# Nanobody substitutions against a halobacterial output domain

The target is a halobacterial output domain-containing protein from Halobellus.

Target sequence: MEYSPRPETVSGAVVSAVADAEDVSPLELTPLASVLDPDALDALFASDSMAIEEVRFDYEGYTVVIDDNRDVTLLE

Starting nanobody, numbered sequentially along the chain: QVQLVESGGGLVQAGGSLRLSCAASGRTISDLGIGWFRQAPGKEREIVGAINLKKGVEYYADSVRGRVTISRDYAQNTVYLQMNSLKPEDTAVYYCAASLDGDTLISLGESEYDYWGQGTQVTVSS

A model of the two together, with the target as the first chain:
């Protein structure tokens, strides 16, 4: 199958998770860039010289939690 | 110029909890990045967690997986480190540090922090 259920970037995964939770297109969400720099977020997880357990921030009314496997969990 | 004072350290039994405080003066914490570091005897200082208070982003190191939470009280200009399920290997001097660069999402290296507290000792007995 040519469709991947996991975006290649952490920022893409966040938007996809929230869009799925809201049952809307990603284009209908508040842009992630209005909350934080998506490229900086992606860069944080691209470095393999740092041991990241968890990153958290608020987006679209959720607390977004990203773990060391780049799995996104949404908390209300 | 920012001054940071840690408090709340002490002796605790394994499995216990402590809340450390980092009281800041000279600047409102809402403009700062705050990092919590620790240094165990004979070891290099390591990051425990960090918060970018301007952006509201929190970071936690793998070594404290699921046991640590950073919180804040803007009225007291204070950041807290809540530590639960403490283990003997958590024994260390704990430091808070501040960065004036609120545009960097999270600062992970010691050299990225401009101001440091004097440290508070946490000792976890078995």
């Amino acid at each position: 199958m040519e469709y991947s259920p996991r975006p290649e970037t952490v920022s893409g995964a966040v938007v996809s998770a929230v869009a799925d939770a809201e049952d809307v297109s990603p284009l209908e969400l508040t842009p992630l860039a209005s909350v934080l720099d998506p490229d900086a977020l992606d860069a944080l997880f691209a470095s393999d010289s740092m041991a990241i357990e968890e990153v958290r921030f608020d987006y679209e009314g959720y607390t977004v939690v990203i773990d060391d496997n780049r799995d996104v969990t949404l908390l209300e | 110029q920012v001054q940071l004072v840690e408090s709340g350290g002490g002796l605790v039994q394994a499995g216990g909890s402590l809340r450390l405080s980092c009281a800041a003066s000279g600047r409102t914490i809402s403009d700062l990045g705050i990092g919590w570091f620790r240094q165990a005897p004979g070891k290099e200082r390591e990051i425990v967690g960090a918060i970018n208070l301007k952006k509201g982003v929190e970071y936690y190191a793998d070594s404290v997986r699921g046991r640590v939470t950073i919180s804040r009280d803007y009225a007291q200009n204070t950041v807290y480190l809540q530590m639960n399920s403490l283990k003997p290997e958590d024994t260390a001097v704990y430091y808070c540090a501040a960065s004036l660069d609120g545009d960097t999402l999270i600062s992970l290296g010691e050299s990225e922090y401009d101001y440091w507290g004097q440290g508070t000792q946490v000792t976890v007995s078995s």

All structures and effects described here come from comparing computational predictions, and none has been measured.

## 1. Glu58Trp and Leu105Lys

With Glu58Trp in the nanobody's CDR2 and Leu105Lys in its CDR3, predicted binding is reduced. One substitution trades an acid for a large aromatic ring, and the other puts a charge in place of a hydrophobic side chain. Neither the starting nanobody nor the mutant can be placed reliably on the target, so there are no contacts to explain the difference. The starting sequence remains the baseline.

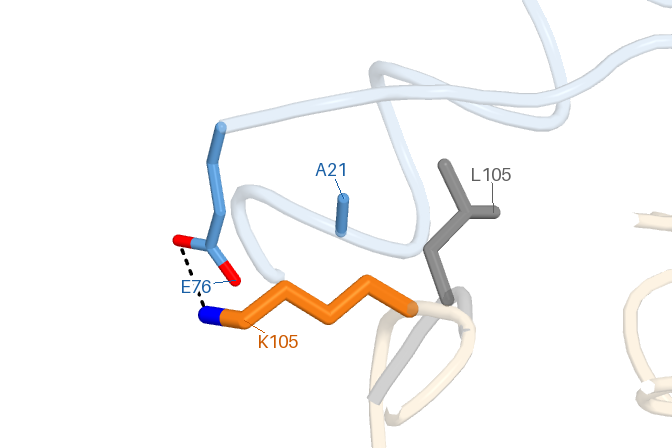
Leu105Lys near target Ala21 and Glu76, with the old binder laid onto the new pose; in the close-ups, old side chains are gray, new ones orange and target residues blue. Dashes in these pictures mark polar contacts in a single prediction; the text follows the consensus of the predictions, so the two can differ.

## 2. Gly56Arg

Gly56Arg, in CDR2, is predicted to diminish binding. A long, positively charged side chain replaces the most flexible residue, which could restrict the loop. The binding mode is uncertain before and after, so this is only a guess, and the substitution is dropped.

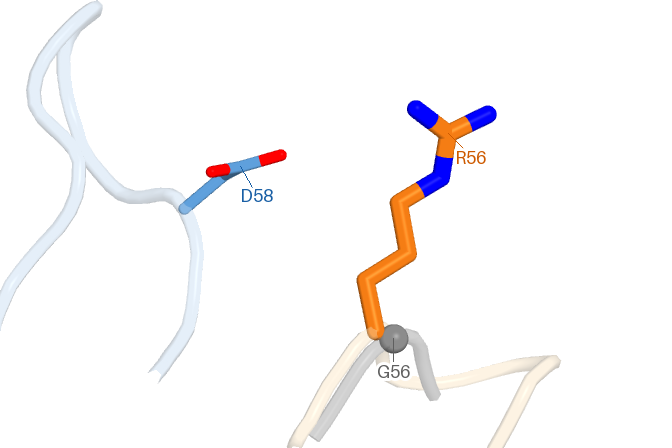
Gly56Arg shown with target Asp58.

## 3. Val57Ile and Glu58Leu

The neighboring CDR2 substitutions Val57Ile and Glu58Leu together reduce predicted binding. Both make the segment more hydrophobic, yet the nanobody still finds no well-defined site. Added hydrophobicity here is apparently not sufficient, and the baseline stays as it is.

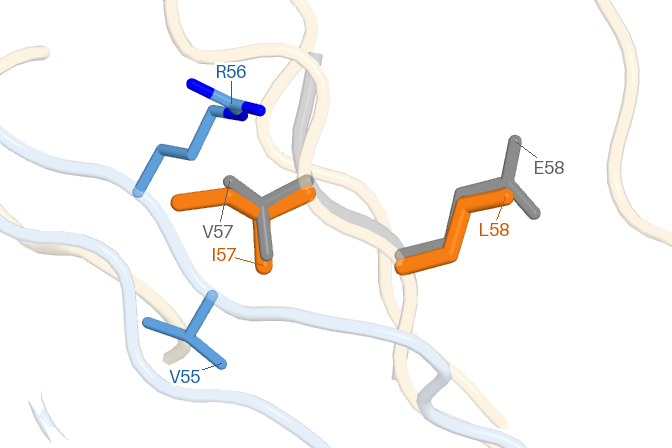
Val57Ile and Glu58Leu near target Val55 and Arg56, with the old binder laid onto the new pose.

## 4. Leu105Val

Predicted binding is reduced when Leu105Val shortens this CDR3 side chain. The position remains hydrophobic but loses reach. With no dependable complex for either sequence, I cannot tie the effect to a particular contact. Leu105 is retained.

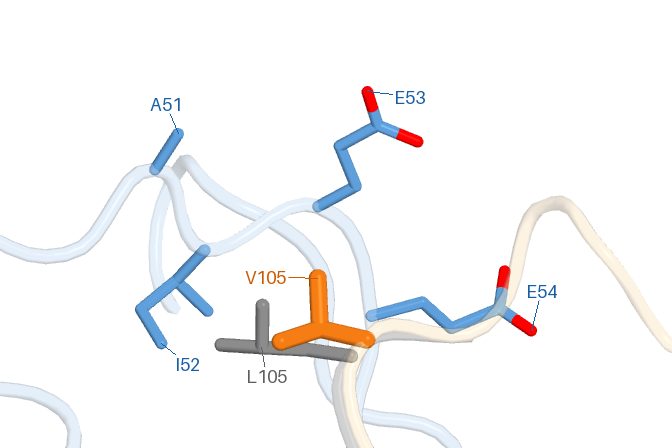
Leu105Val shown with target Ala51, Ile52, Glu53 and Glu54.

## 5. Val57Phe and Tyr59Val

Combining Val57Phe and Tyr59Val in CDR2 is predicted to boost binding greatly. Where the old residues had no definable partners, there is now a clear interface. The nanobody's Phe57 sits among target Leu36 from a loop, Leu41 and Leu44 from a helix, and Val55 and the target's own Phe57 from a strand. Beside it, the new Val59 lies against target Ile52 and Val55.

In this arrangement, the nanobody's Glu58 forms a backbone hydrogen bond with target Arg56. CDR3 covers more of the hydrophobic surface, with Leu105 against target Leu36, Ala40 and Leu41, Ile106 against Leu44, and Leu108 against Ile52.

A phenyl ring plausibly fills the space between helix and strand, while a smaller residue at 59 may let the backbones approach. The substitutions arrive together, so their contributions cannot be separated here. Both enter the new baseline.

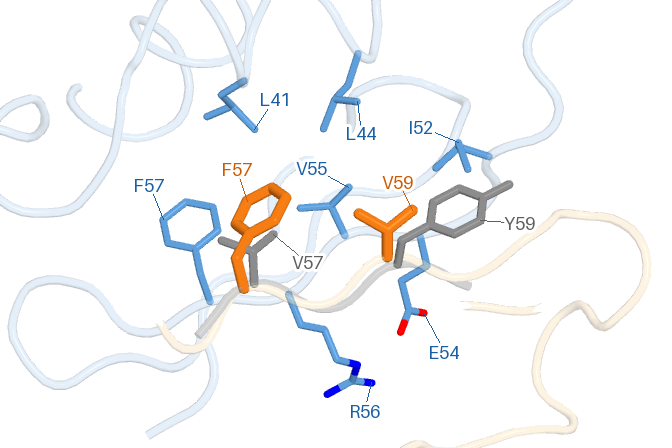
Val57Phe and Tyr59Val with target Leu41, Leu44, Ile52, Glu54, Val55, Arg56 and Phe57.

## 6. Val59Trp and Leu105Asn

Val59Trp in CDR2, paired with Leu105Asn in CDR3, sharply reduces predicted binding. The mutant no longer docks convincingly. Tryptophan may be too bulky for the place valine occupied by target Ile52 and Val55, and a polar asparagine is a poor match for target Leu36, Ala40 and Leu41. Either could be responsible, and neither is kept.

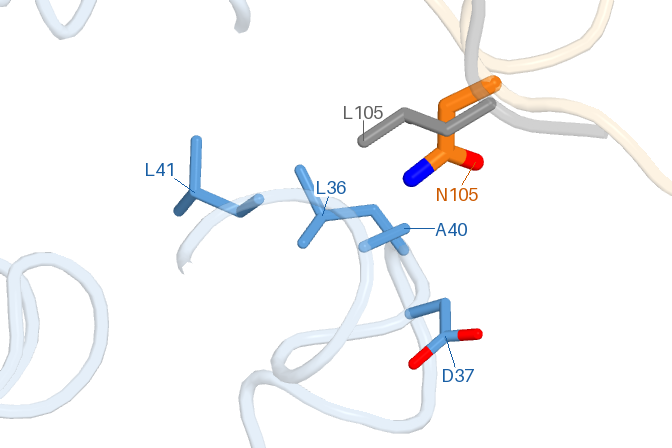
Leu105Asn beside target Leu36, Asp37, Ala40 and Leu41, with the mutant laid onto the earlier design's pose.

## 7. Leu105Ile and Ile106Thr

The CDR3 pair Leu105Ile and Ile106Thr is predicted to diminish binding severely, and the complex becomes ill-defined. Isoleucine has leucine's volume but branches closer to the backbone, so it may fit differently against target Leu36, Ala40 and Leu41. Threonine brings a hydroxyl to where Ile106 met the nonpolar target Leu44. The blame cannot be divided, and mutant 5 remains the baseline.

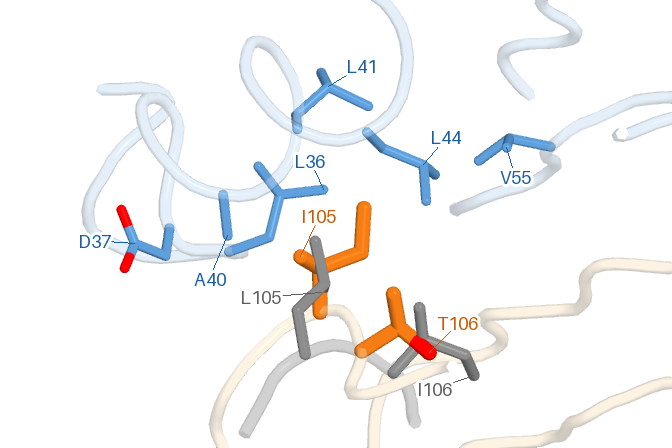
Leu105Ile and Ile106Thr with target Leu36, Asp37, Ala40, Leu41, Leu44 and Val55.

## 8. Glu58Trp and Val59Phe

When Glu58Trp and Val59Phe put adjacent aromatic rings into CDR2, predicted binding is greatly reduced. In the baseline, Glu58 rests against target Arg56 and hydrogen-bonds to its backbone, while Val59 meets target Ile52 and Val55. The mutant has no trustworthy placement. Tryptophan could in principle make the same backbone bond, so crowding or the loss of the acid beside the arginine seems a likelier cause. Both substitutions are discarded.

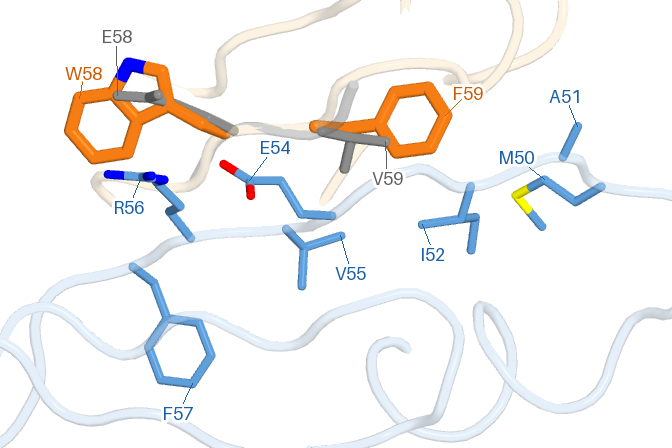
Glu58Trp and Val59Phe with target Met50, Ala51, Ile52, Glu54, Val55, Arg56 and Phe57.

## 9. Glu58Arg and Ile106Ala

Glu58Arg in CDR2 and Ile106Ala in CDR3 produce a large drop in predicted binding. The defined binding mode disappears, and each substitution offers a possible reason. The first places a positive charge next to target Arg56, and the second removes most of the side chain that covered target Leu44. The baseline is kept.

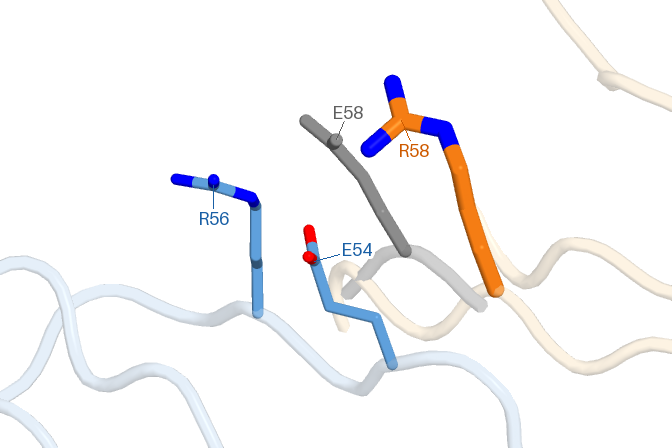
Glu58Arg shown with target Glu54 and Arg56.

## 10. Leu105Val

Leu105Val, now made on the mutant 5 baseline, is predicted to diminish binding strongly. This single substitution is enough to leave the complex unresolved. Leucine reaches target Leu36, Ala40 and Leu41, and the shorter, beta-branched valine probably cannot cover the same surface. The position seems to need a particular shape as well as hydrophobicity, which would also fit the isoleucine in mutant 7. Leucine stays.

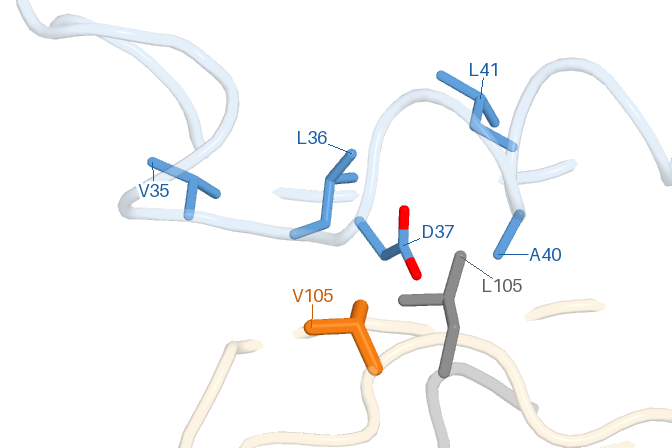
Leu105Val with target Val35, Leu36, Asp37, Ala40 and Leu41.

## 11. Glu58Asp

Predicted binding is much reduced by Glu58Asp in CDR2. The negative charge and the backbone hydrogen bond to target Arg56 both survive, but aspartate no longer rests against that arginine as glutamate did. Being one methylene shorter may account for this, and aspartate is also generally less comfortable in an extended backbone. The visible change is small for so large an effect, so the contacts explain it only in part. Glu58 is retained.

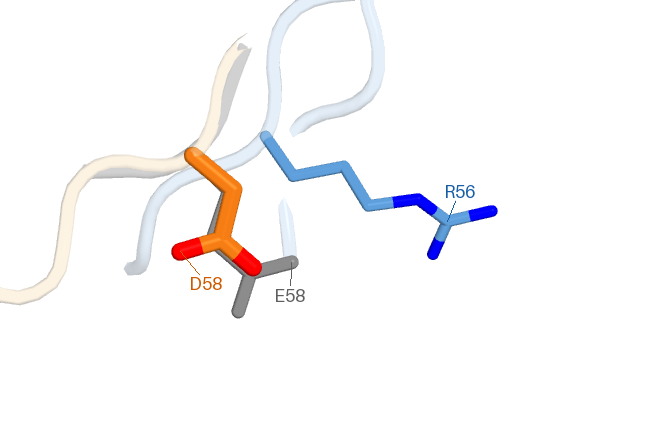
Glu58Asp beside target Arg56.

## 12. Val59Met and Ile106Tyr

Together, Val59Met in CDR2 and Ile106Tyr in CDR3 reduce predicted binding markedly. Compact, branched side chains give way to a flexible one by target Ile52 and Val55 and a large phenol by target Leu44. The mutant's position on the target is uncertain, so I cannot tell which fits poorly, or whether both do. Neither is carried forward.

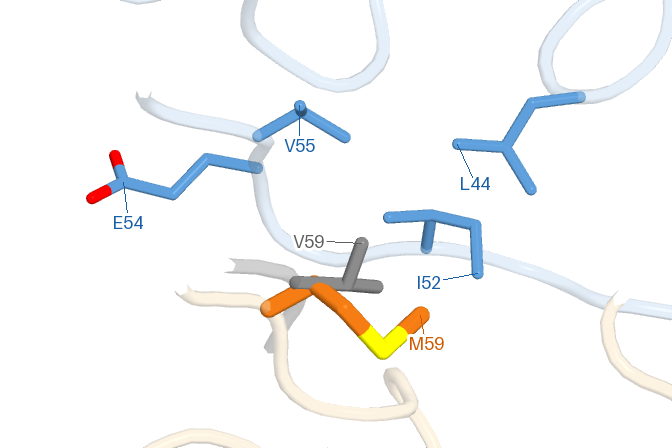
Val59Met with target Leu44, Ile52, Glu54 and Val55.

## 13. Phe57Leu and Leu108Tyr

Phe57Leu in CDR2 with Leu108Tyr in CDR3 is predicted to diminish binding substantially. The nanobody's Leu57 still touches Val55 and Phe57 on the target strand, but loses Leu36, Leu41 and Leu44. Tyr108 contacts target Leu44 and Met50 instead of Ile52, and the nanobody's Ile106 loses its hold on Leu44.

Leucine seems too small to bridge strand and helix, although the rearranged CDR3 contacts could also contribute. Mutant 5 is still the baseline.

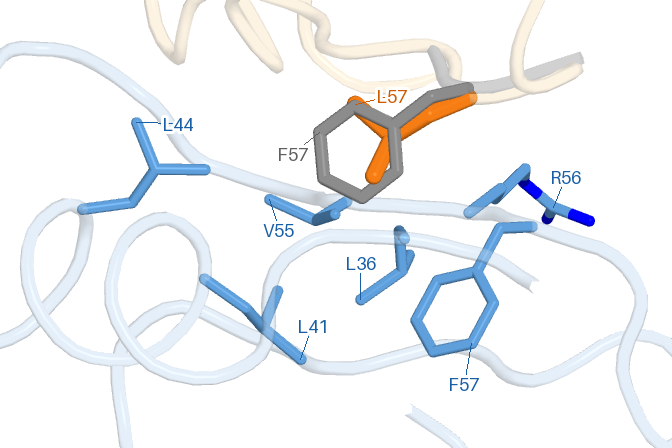
Phe57Leu with target Leu36, Leu41, Leu44, Val55, Arg56 and Phe57.

## 14. Gly56Met and Leu105Met

With Gly56Met in CDR2 and Leu105Met in CDR3, predicted binding falls steeply and no reliable complex remains. The nanobody's Gly56 only grazes target Arg56, Phe57 and Asp58, but it may lie too close to them to accommodate a side chain. Methionine at 105 is hydrophobic, though it lacks the branched tip that leucine presents to target Leu36, Ala40 and Leu41. The two effects are confounded, and the pair is dropped.

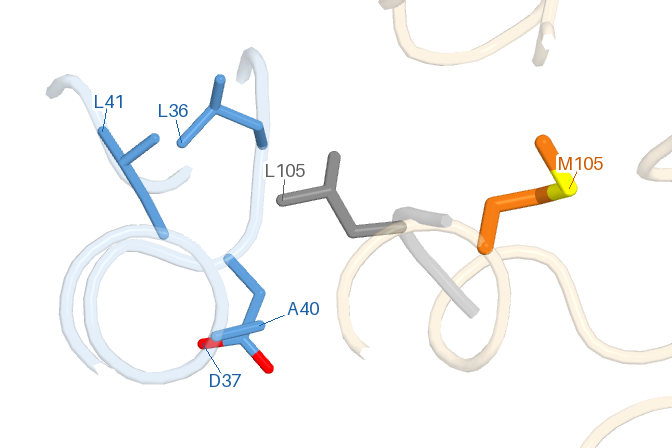
Leu105Met with target Leu36, Asp37, Ala40 and Leu41.

## 15. Lys55Ile

Lys55Ile, in CDR2, is predicted to boost binding. Lysine has no persistent partner on the target, whereas isoleucine brushes target Val35 and Leu36 at the rim of the hydrophobic patch. The contact is light, so the benefit may come as much from removing a flexible, charged side chain near a nonpolar surface as from new packing. This mutant becomes the baseline.

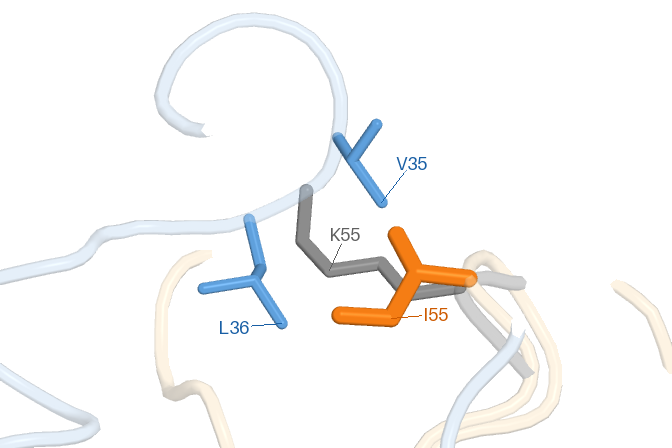
Lys55Ile beside target Val35 and Leu36.

## 16. Gly33Ile and Val59Leu

Predicted binding is improved by Gly33Ile in CDR1 together with Val59Leu in CDR2. Leu59 keeps valine's contacts with target Ile52 and Val55 and extends to Leu44. Position 33 has no consistent target contact as either glycine or isoleucine. Elsewhere in the nanobody, the backbone of framework Gly66 gains a hydrogen bond to target Glu53, Leu105 picks up the contact with target Leu36 seen in mutant 5, and Leu108 leaves target Ile52.

Leucine's extra reach is the more visible explanation, but Ile33 could help indirectly by supporting the loops, and neither is tested alone. Both join the baseline.

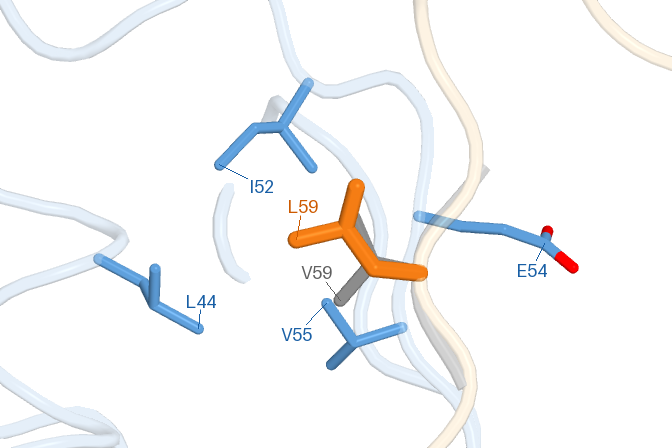
Val59Leu with target Leu44, Ile52, Glu54 and Val55.

## 17. Phe57Tyr

Phe57Tyr, in CDR2, greatly reduces predicted binding. Tyrosine keeps the contact with target Val55 but loses target Leu36, Leu41, Leu44 and Phe57. The only chemical difference is a hydroxyl, which lengthens the side chain and is costly to bury without a hydrogen-bond partner. I infer that the pocket is both snug and nonpolar. Phenylalanine is retained.

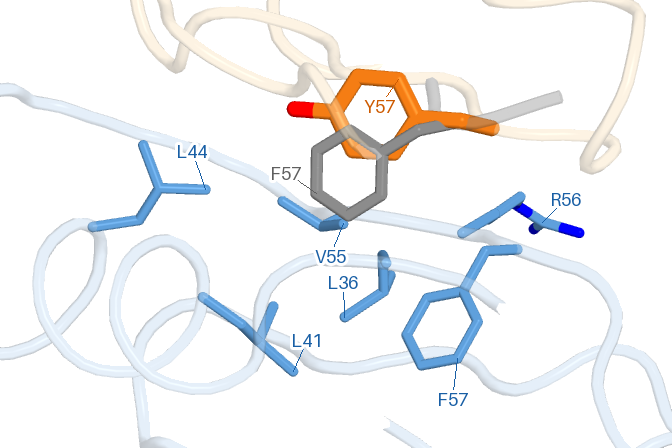
Phe57Tyr with target Leu36, Leu41, Leu44, Val55, Arg56 and Phe57.

## The final design and what the target favors

Mutant 16 is the best design overall. Relative to the start it carries Gly33Ile, Lys55Ile, Val57Phe and leucine in place of Tyr59, and it has a confidently modelled interface with much improved predicted binding.

Final nanobody: QVQLVESGGGLVQAGGSLRLSCAASGRTISDLIIGWFRQAPGKEREIVGAINLKIGFELYADSVRGRVTISRDYAQNTVYLQMNSLKPEDTAVYYCAASLDGDTLISLGESEYDYWGQGTQVTVSS

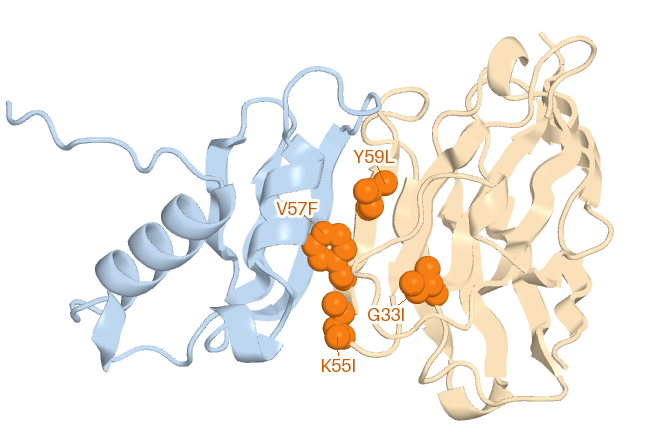
The whole final complex, with the target pale blue, the binder pale orange and side chains that differ from the start shown as orange spheres.

The predictions favor a binder that fills the hydrophobic groove between the target's helix and strand. Phenylalanine at nanobody position 57 is central, touching target Leu36, Leu41, Leu44, Val55 and Phe57. Position 59 appears to suit a branched aliphatic residue, with leucine reaching target Leu44, Ile52 and Val55. From CDR3, Leu105 covers target Leu36, Ala40 and Leu41, Ile106 meets Leu44, and Leu108 meets Met50. At the rim, isoleucine is preferred to lysine at nanobody position 55.

The predicted complex also pairs the two backbones, with hydrogen bonds from the nanobody's Glu58 to target Arg56, from Tyr60 to Glu53 and Glu54, and from Asp62 to Ala51. Glutamate is the favored residue at 58, although its side-chain packing against Arg56 is no longer evident in the final model. In the framework, Gly66 hydrogen-bonds to target Glu53, and Arg65 forms a salt bridge with target Asp68. The nanobody's Asp62 lies near that same aspartate, a possible repulsion that remains untested.

The clearest things to avoid are tyrosine at 57, aspartate at 58 and valine at 105, each of which greatly reduces predicted binding on its own. Arginine or methionine at 56, aromatic rings at 59 and replacements for Ile106 also look unfavorable, though that evidence comes from paired substitutions or uncertain complexes. Across the interface, the predictions favor nonpolar side chains of closely matched shape, and even conservative replacements can be costly.